The starting design is a nanobody (VHH) of 116 residues, modelled against a bacterial L-rhamnose mutarotase with its CDR3 lying between a helical region and a neighbouring loop. All structures and effects on binding described here are computer predictions, not measurements.

Target sequence: MARVGFTMKIKPEYREEYLKIHENVDHPLIDEYRRLGVNNYAIYLAEDGTLFAFLECDDFEAYKKAVEGSPNQKAWGTKVYHMFDIKPDQPGGLVMLTEAFHMDQKTP

Starting nanobody: QVQLVESGGGLVQPGGRLRLSCAASGFLSDFNYIQWYRQSPGTERELVAAIYIGNDITDYGDSVKGRFTISRDNAKTTVYLEMNSLKPEDTATYYCSAALFFSSYWGRGTQVTVSS

Computed backbone of the complex, before any changes:
């Protein structure tokens, strides 16, 4: 299980809509992410539209390849893809981050 | 395996009009969006227009707003770029791009030259 951090960016005028639509992410898509080994997926949104994403998965590149052609991802893309500033398929649209620090999880 | 073929480019006088076509080898419904980019020698590619599949939202570069229109056909296999009031600065190679989510396909481009 690898920890993955990356950024994307939405156009700032979509901040409120982006937050609202993520209150109810499609359940079939979430189930598909879990089947692909994605866990602990969190997205944080800055005022300028920068998205900071963190997740755990075994192979991030394999996850992206498997999910981008799925009907669930396409349906989600219909709702959000126009909001991105640099699109995720373009250079600079999804930028991988280097982990600088990780504190071990505390078992209850 | 997905192929995109641009057509409709050519030589036209200032103030003229052209219609570019981007024919996909399959249905457009497989993609999140289709874009037209253009590039002149010595410059970086510039977004011209985009259409987002499923909701038909459109977007335009500032330099072409009000003059260019992107649309798609009823068969959902072809995207068009209607170019009106063409200017010499519109001279470029125009490329069609179709995006899944994390990756995209590109055509080979079609040349548009606006000169008197």
């Amino acid at each position: 299980m690898a920890r993955v951090g990356f950024t994307m960016k939405i156009k700032p005028e979509y901040r409120e809509e982006y937050l609202k639509i993520h209150e109810n992410v499609d359940h079939p898509l979430i189930d598909e992410y879990r089947r692909l080994g994605v866990n602990n997926y969190a997205i944080y949104l800055a005022e300028d539209g920068t998205l900071f994403a963190f997740l755990e998965c075994d192979d991030f590149e394999a996850y992206k390849k498997a999910v981008e052609g799925s009907p669930n991802q396409k349906a989600w893309g219909t709702k959000v893809y126009h909001m991105f500033d640099i699109k995720p398929d373009q250079p600079g649209g999804l930028v991988m981050l280097t982990e600088a620090f990780h504190m071990d999880q505390k078992t209850p | 395996q997905v192929q995109l073929v641009e057509s409709g480019g050519g030589l036209v006088q200032p103030g003229g009009r052209l219609r570019l076509s981007c024919a996909a080898s399959g249905f457009l419904s497989d993609f999140n969006y289709i874009q037209w980019y253009r590039q002149s020698p010595g410059t970086e590619r510039e977004l011209v227009a985009a259409i987002y599949i499923g909701n038909d939202i459109t977007d335009y570069g500032d330099s072409v707003k009000g003059r260019f229109t992107i649309s798609r056909d009823n068969a959902k296999t072809t995207v068009y770029l209607e170019m009106n009031s063409l200017k010499p600065e519109d001279t470029a190679t125009y490329y069609c791009s179709a995006a899944l989510f994390f990756s995209s396909y590109w055509g080979r481009g079609t040349q548009v030259t606006v000169s008197s």

Numbering is sequential along each chain and follows no antibody scheme. In the nanobody's CDR3, Phe101 rests against the target's Gln73, Gly77, Tyr81, Phe84 and Pro88, and Phe102 against Lys64, Glu68 and Leu94. Ser103 and Ser104 follow, hydrogen-bonding to the target's Glu68 and Asp89, respectively. From CDR1 and CDR2, Asn32, Tyr33, Tyr52 and Ile57 cover the target's Tyr81, His82 and Lys87. Each round makes replacements in the nanobody and compares the result with the working design, the best so far.

Round 1 tries p.Ile57Thr in CDR2, and the variant is far inferior by the score. Isoleucine lies against the target's His82, whereas the threonine variant cannot be placed reliably. A smaller, polar side chain may cover that ring too poorly.

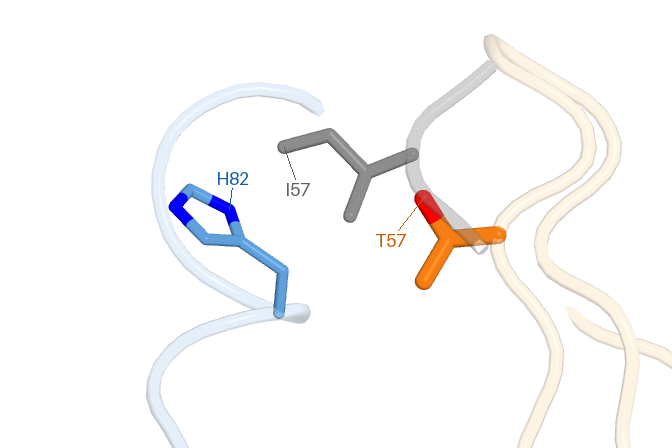
The site of p.Ile57Thr beside His82, with the old side chain in gray, the new one in orange and target residues in blue. In every panel, a dashed line is a polar contact in that particular model; the text counts only contacts that most of the models share.

In round 2, p.Phe101Met in CDR3 weakens the modelled interaction. Methionine keeps the target's Tyr81 and Pro88 and the main-chain bond with Asp89, but loses Gln73, Gly77, Phe84 and the hydrogen bond to Tyr81. The slim chain seems to cover less of the site without finding contacts elsewhere.

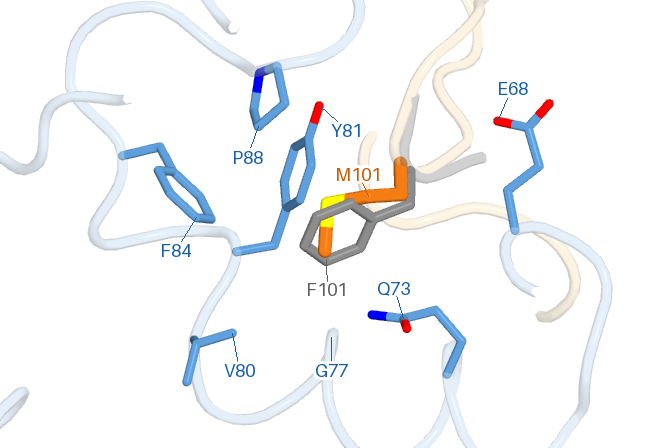
p.Phe101Met among the target's Gln73, Gly77, Tyr81, Phe84 and Pro88.

Round 3 brings p.Ala99Trp, also in CDR3, and the modelled interaction becomes much weaker. Alanine sits against the target's Asp89; with tryptophan, no dependable pose emerges. There is probably too little room for an indole here.

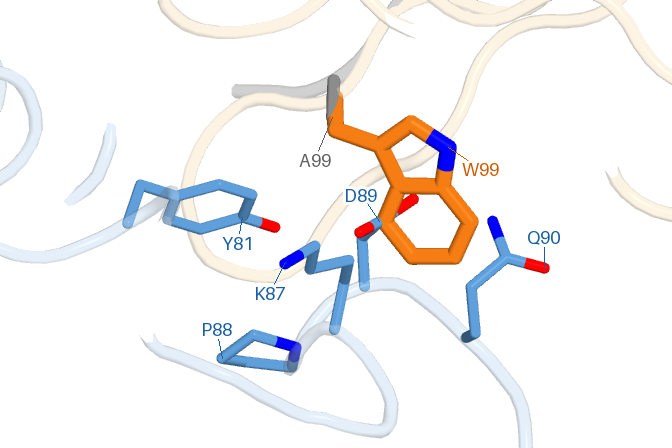
p.Ala99Trp laid onto the earlier design's pose, near the target's Tyr81, Lys87, Asp89 and Gln90.

Round 4 tests p.Ala99Gly, which is superior by the score. Glycine only grazes the target's Asp89, but elsewhere the nanobody's Tyr33 gains a hydrogen bond to Gln90, its Leu100 backbone gains one to Tyr81, and its Phe101 reaches Met8. Contact with the target's Gln73 and Gly77 recedes. Removing the methyl group may let the loop settle differently. Gly99 enters the working design.

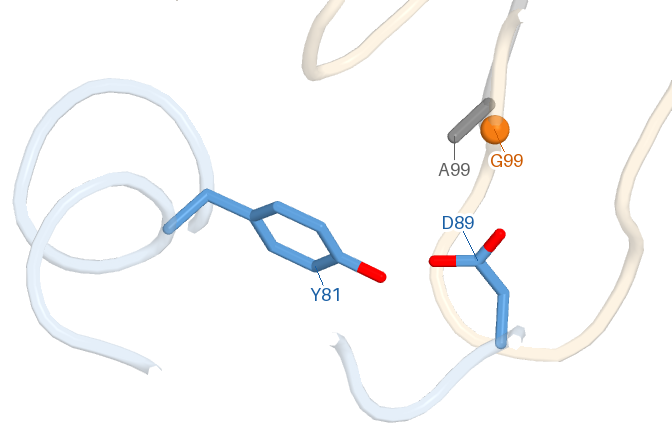
p.Ala99Gly with the target's Tyr81 and Asp89.

With p.Phe101Ile in round 5, the score is about level. The side chain leaves the target's Met8, Tyr81, Phe84 and Pro88 for Val67, Glu68 and Gln73, while the backbone bonds to Glu68 as well as Asp89. This alternative hydrophobic seat appears to make up for the one lost. Phe101 stays.

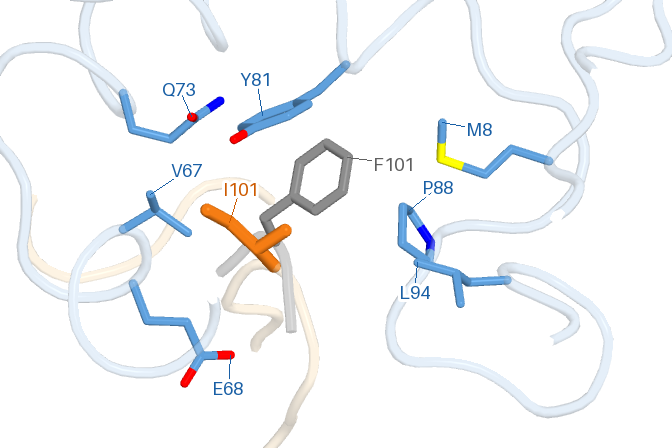
p.Phe101Ile amid the target's Met8, Val67, Glu68, Gln73, Tyr81 and Pro88.

Round 6 combines p.Asn32Trp in CDR1 with p.Phe102Arg in CDR3, and the pair is far inferior by the score. Beforehand, Asn32 touches the target's Tyr81 and Phe102 lies on Lys64, Glu68 and Leu94; afterwards, the pose is too uncertain to read. Added bulk or a charge near Leu94 could be responsible, but the replacements cannot be judged separately.

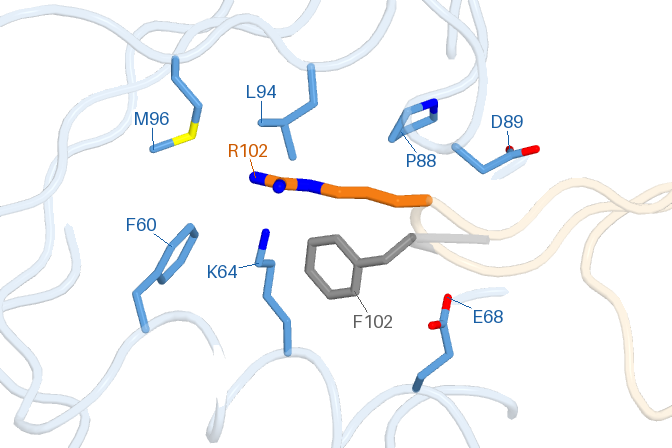
p.Phe102Arg laid onto the earlier design's pose, near the target's Lys64, Glu68 and Leu94.

Round 7 pairs p.Ser29Asn in CDR1 with p.Asp59Val in CDR2, sharply weakening the modelled interaction. No trustworthy pose results. Ser29 hardly meets the target's Lys74, while Asp59 forms a salt bridge with Lys11 that valine cannot make. That loss is the likelier cause, though it is not isolated.

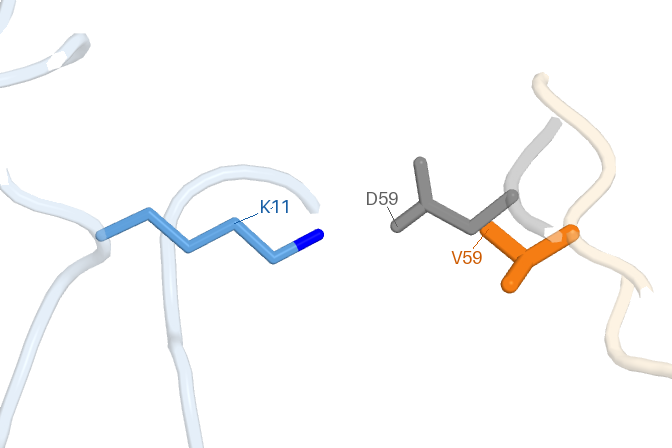
p.Asp59Val beside the target's Lys11.

For round 8 the replacement is p.Gln35Trp in CDR1, which is inferior by the score. Glutamine hydrogen-bonds to the target's Lys87; tryptophan merely leans on it, along with Gln90 and Pro91. The pose shifts, and the nanobody's Tyr33 loses its bonds to the target's Asp89 and Gln90. The large ring seems to disturb a polar network that the new contacts do not repay.

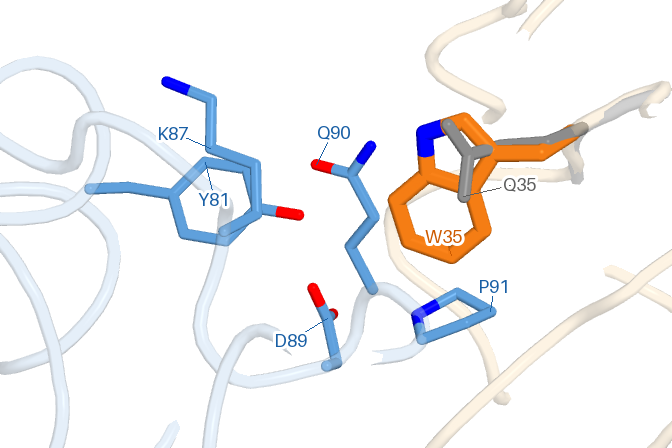
p.Gln35Trp with the old binder laid onto the new pose, near the target's Lys87, Asp89, Gln90 and Pro91.

Round 9 introduces p.Asn32Glu, and the modelled interaction gets weaker. Glutamate keeps the target's Tyr81 and also touches Lys74, though without a salt bridge, while the nanobody's Ser104 loses its bond to the Asp89 backbone. Partly burying an unpaired charge may be the cost.

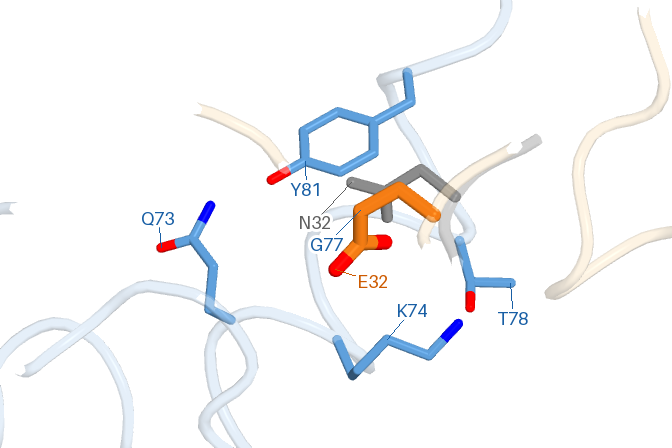
p.Asn32Glu near the target's Lys74, Gly77 and Tyr81.

In round 10, p.Tyr52Met in CDR2 proves far inferior by the score. Tyrosine spans the target's Tyr81, His82 and Lys87 and hydrogen-bonds to the lysine, whereas methionine reaches only Thr78 and Tyr81. The nanobody's Tyr33 also loses Lys87 and Gln90, and a new salt bridge from its Asp59 to Lys87 does not compensate. The flat ring probably organizes this patch.

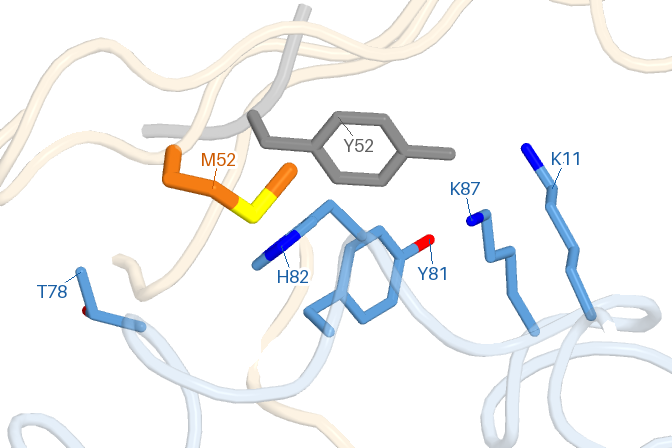
p.Tyr52Met with the target's Thr78, Tyr81, His82 and Lys87.

Round 11 tries p.Tyr52Phe, and the modelled interaction is essentially unchanged. Phenylalanine keeps the packing against the target's Tyr81, His82 and Lys87 and gives up only the hydrogen bond. Together with the methionine result, this suggests that the ring matters more than the hydroxyl. The working design retains Tyr52.

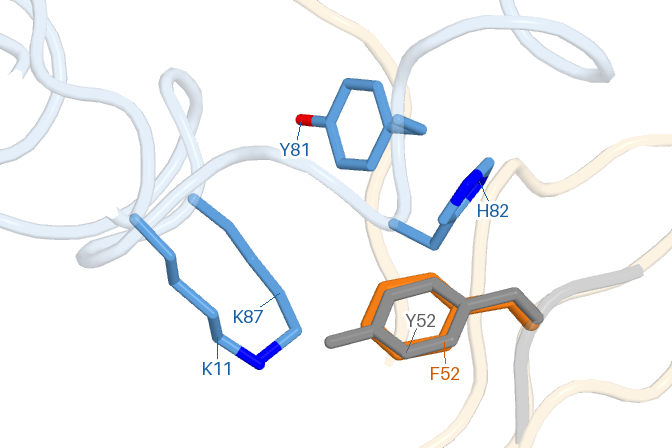
p.Tyr52Phe with the target's Tyr81, His82 and Lys87.

Round 12, p.Asn32Tyr, roughly ties by the score. Besides touching the target's Tyr81, tyrosine reaches Lys74 and Gly77 and hydrogen-bonds to the Gln73 backbone. The site evidently has space for a neutral ring, but the contacts do not explain why nothing is gained. Asn32 remains.

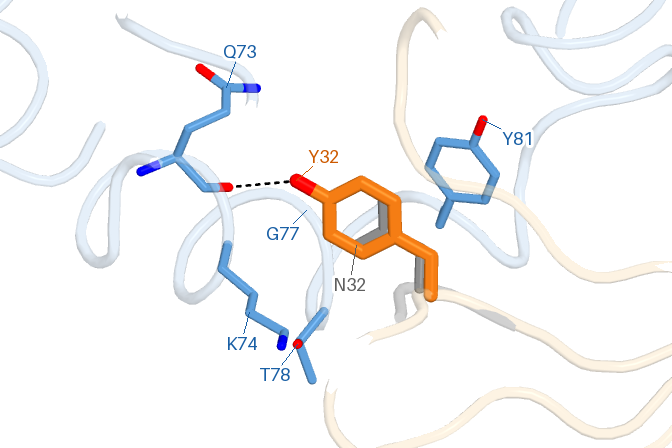
p.Asn32Tyr near the target's Gln73, Lys74, Gly77 and Tyr81.

Round 13 makes p.Ser29Ala, with no real change in the modelled interaction. Both side chains only brush the target's Lys74, so the hydroxyl seems dispensable at this edge of the interface. The replacement is not carried forward.

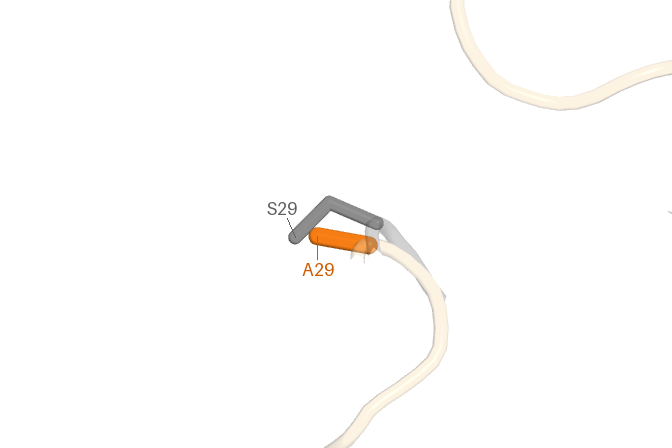
p.Ser29Ala, with no target residue close enough to be drawn.

In round 14, p.Leu100Gly in CDR3 leaves the modelled interaction weaker. The backbone bond to the target's Tyr81 survives, but the side-chain contact with Glu68 goes, and the nanobody's Ser103 and Ser104 each lose a hydrogen bond, to Glu68 and Asp89 respectively. A second glycine directly after Gly99 may make the loop too flexible.

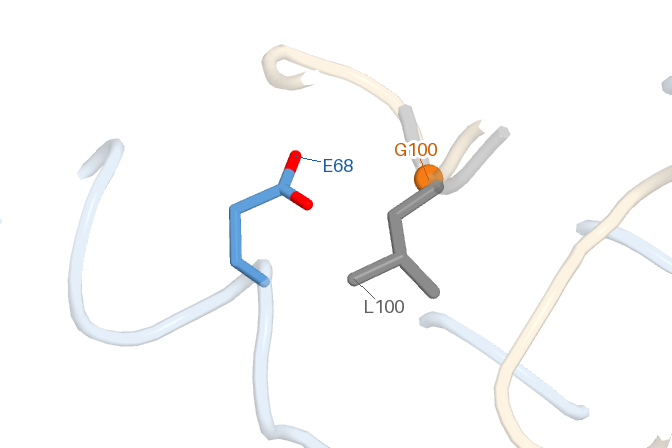
p.Leu100Gly beside the target's Glu68.

Round 15 joins p.Ser29Glu with p.Leu100Lys, and the variant is superior by the score. Glu29, like serine, scarcely reaches the target's Lys74. Lys100 keeps the backbone bond to Tyr81 but lacks leucine's packing on Glu68, and the nanobody's Phe101 gains the target's Leu94. Each new charge lies near an opposite one on the target, which might help, yet no salt bridge appears and neither replacement can take the credit alone. Both enter the working design.

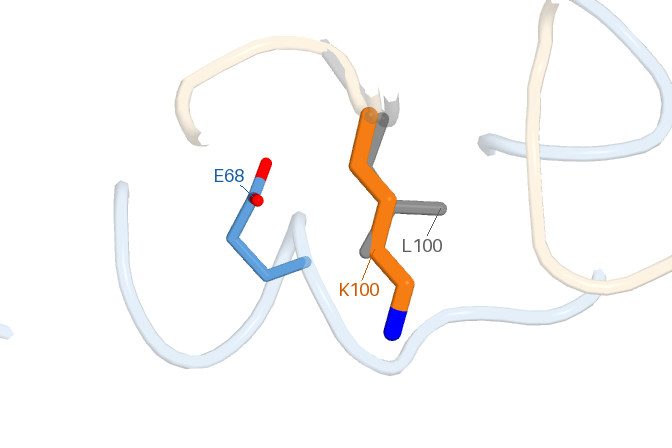
p.Leu100Lys beside the target's Glu68.

Round 16 tests p.Phe101Trp, and the modelled interaction gets stronger. Tryptophan keeps the target's Tyr81, Phe84 and Pro88 and the main-chain bonds to Glu68 and Asp89. It gives up Met8 and Leu94 but adds Gln73, Trp76, Gly77 and Val80, plus a hydrogen bond to the Gln73 backbone. The indole probably fills the site more completely while offering an NH donor that phenylalanine lacks. Trp101 is kept.

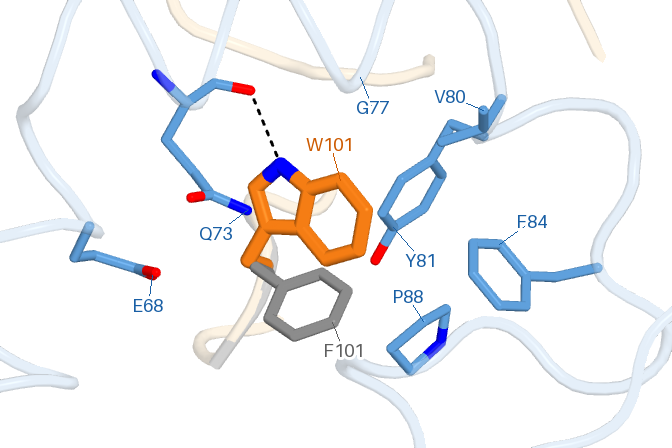
p.Phe101Trp among the target's Glu68, Gln73, Gly77, Val80, Tyr81, Phe84 and Pro88.

The best design overall carries p.Ser29Glu, p.Ala99Gly, p.Leu100Lys and p.Phe101Trp. It is far superior to the start by the score, and its interface is predicted with confidence. In this model, Lys100 does rest against the target's Glu68.

Final nanobody: QVQLVESGGGLVQPGGRLRLSCAASGFLEDFNYIQWYRQSPGTERELVAAIYIGNDITDYGDSVKGRFTISRDNAKTTVYLEMNSLKPEDTATYYCSAGKWFSSYWGRGTQVTVSS

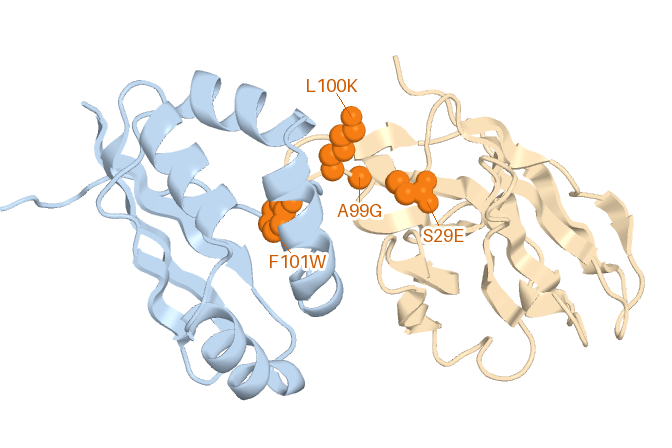
The whole final complex, with the target in pale blue, the nanobody in pale orange and side chains that differ from the start as orange spheres.

For this target, the predictions favor a large aromatic at nanobody position 101, with tryptophan best among those tried, filling the space between the target's Gln73 to Tyr81 stretch and its Phe84 and Pro88. They favor glycine at 99 and a side chain at 100, where lysine does well in company with Glu29. Phe102, Ser103 and Ser104 complete the CDR3 contacts with the target's Glu68, Leu94 and Asp89, although none is tested alone.

Outside CDR3, the predictions favor an aromatic ring at nanobody position 52 and isoleucine at 57 against the target's Tyr81, His82 and Lys87. They also favor preserving the hydrogen bonds from the nanobody's Tyr33 and Gln35 to the target's Lys87 to Gln90 loop, and probably the salt bridge from Asp59 to the target's Lys11. Position 29 accepts alanine and position 32 accepts tyrosine, with no gain. The choices to avoid, by these predictions, are tryptophan at 35 or 99, methionine at 52 or 101, glutamate at 32, threonine at 57 and a second glycine at 100.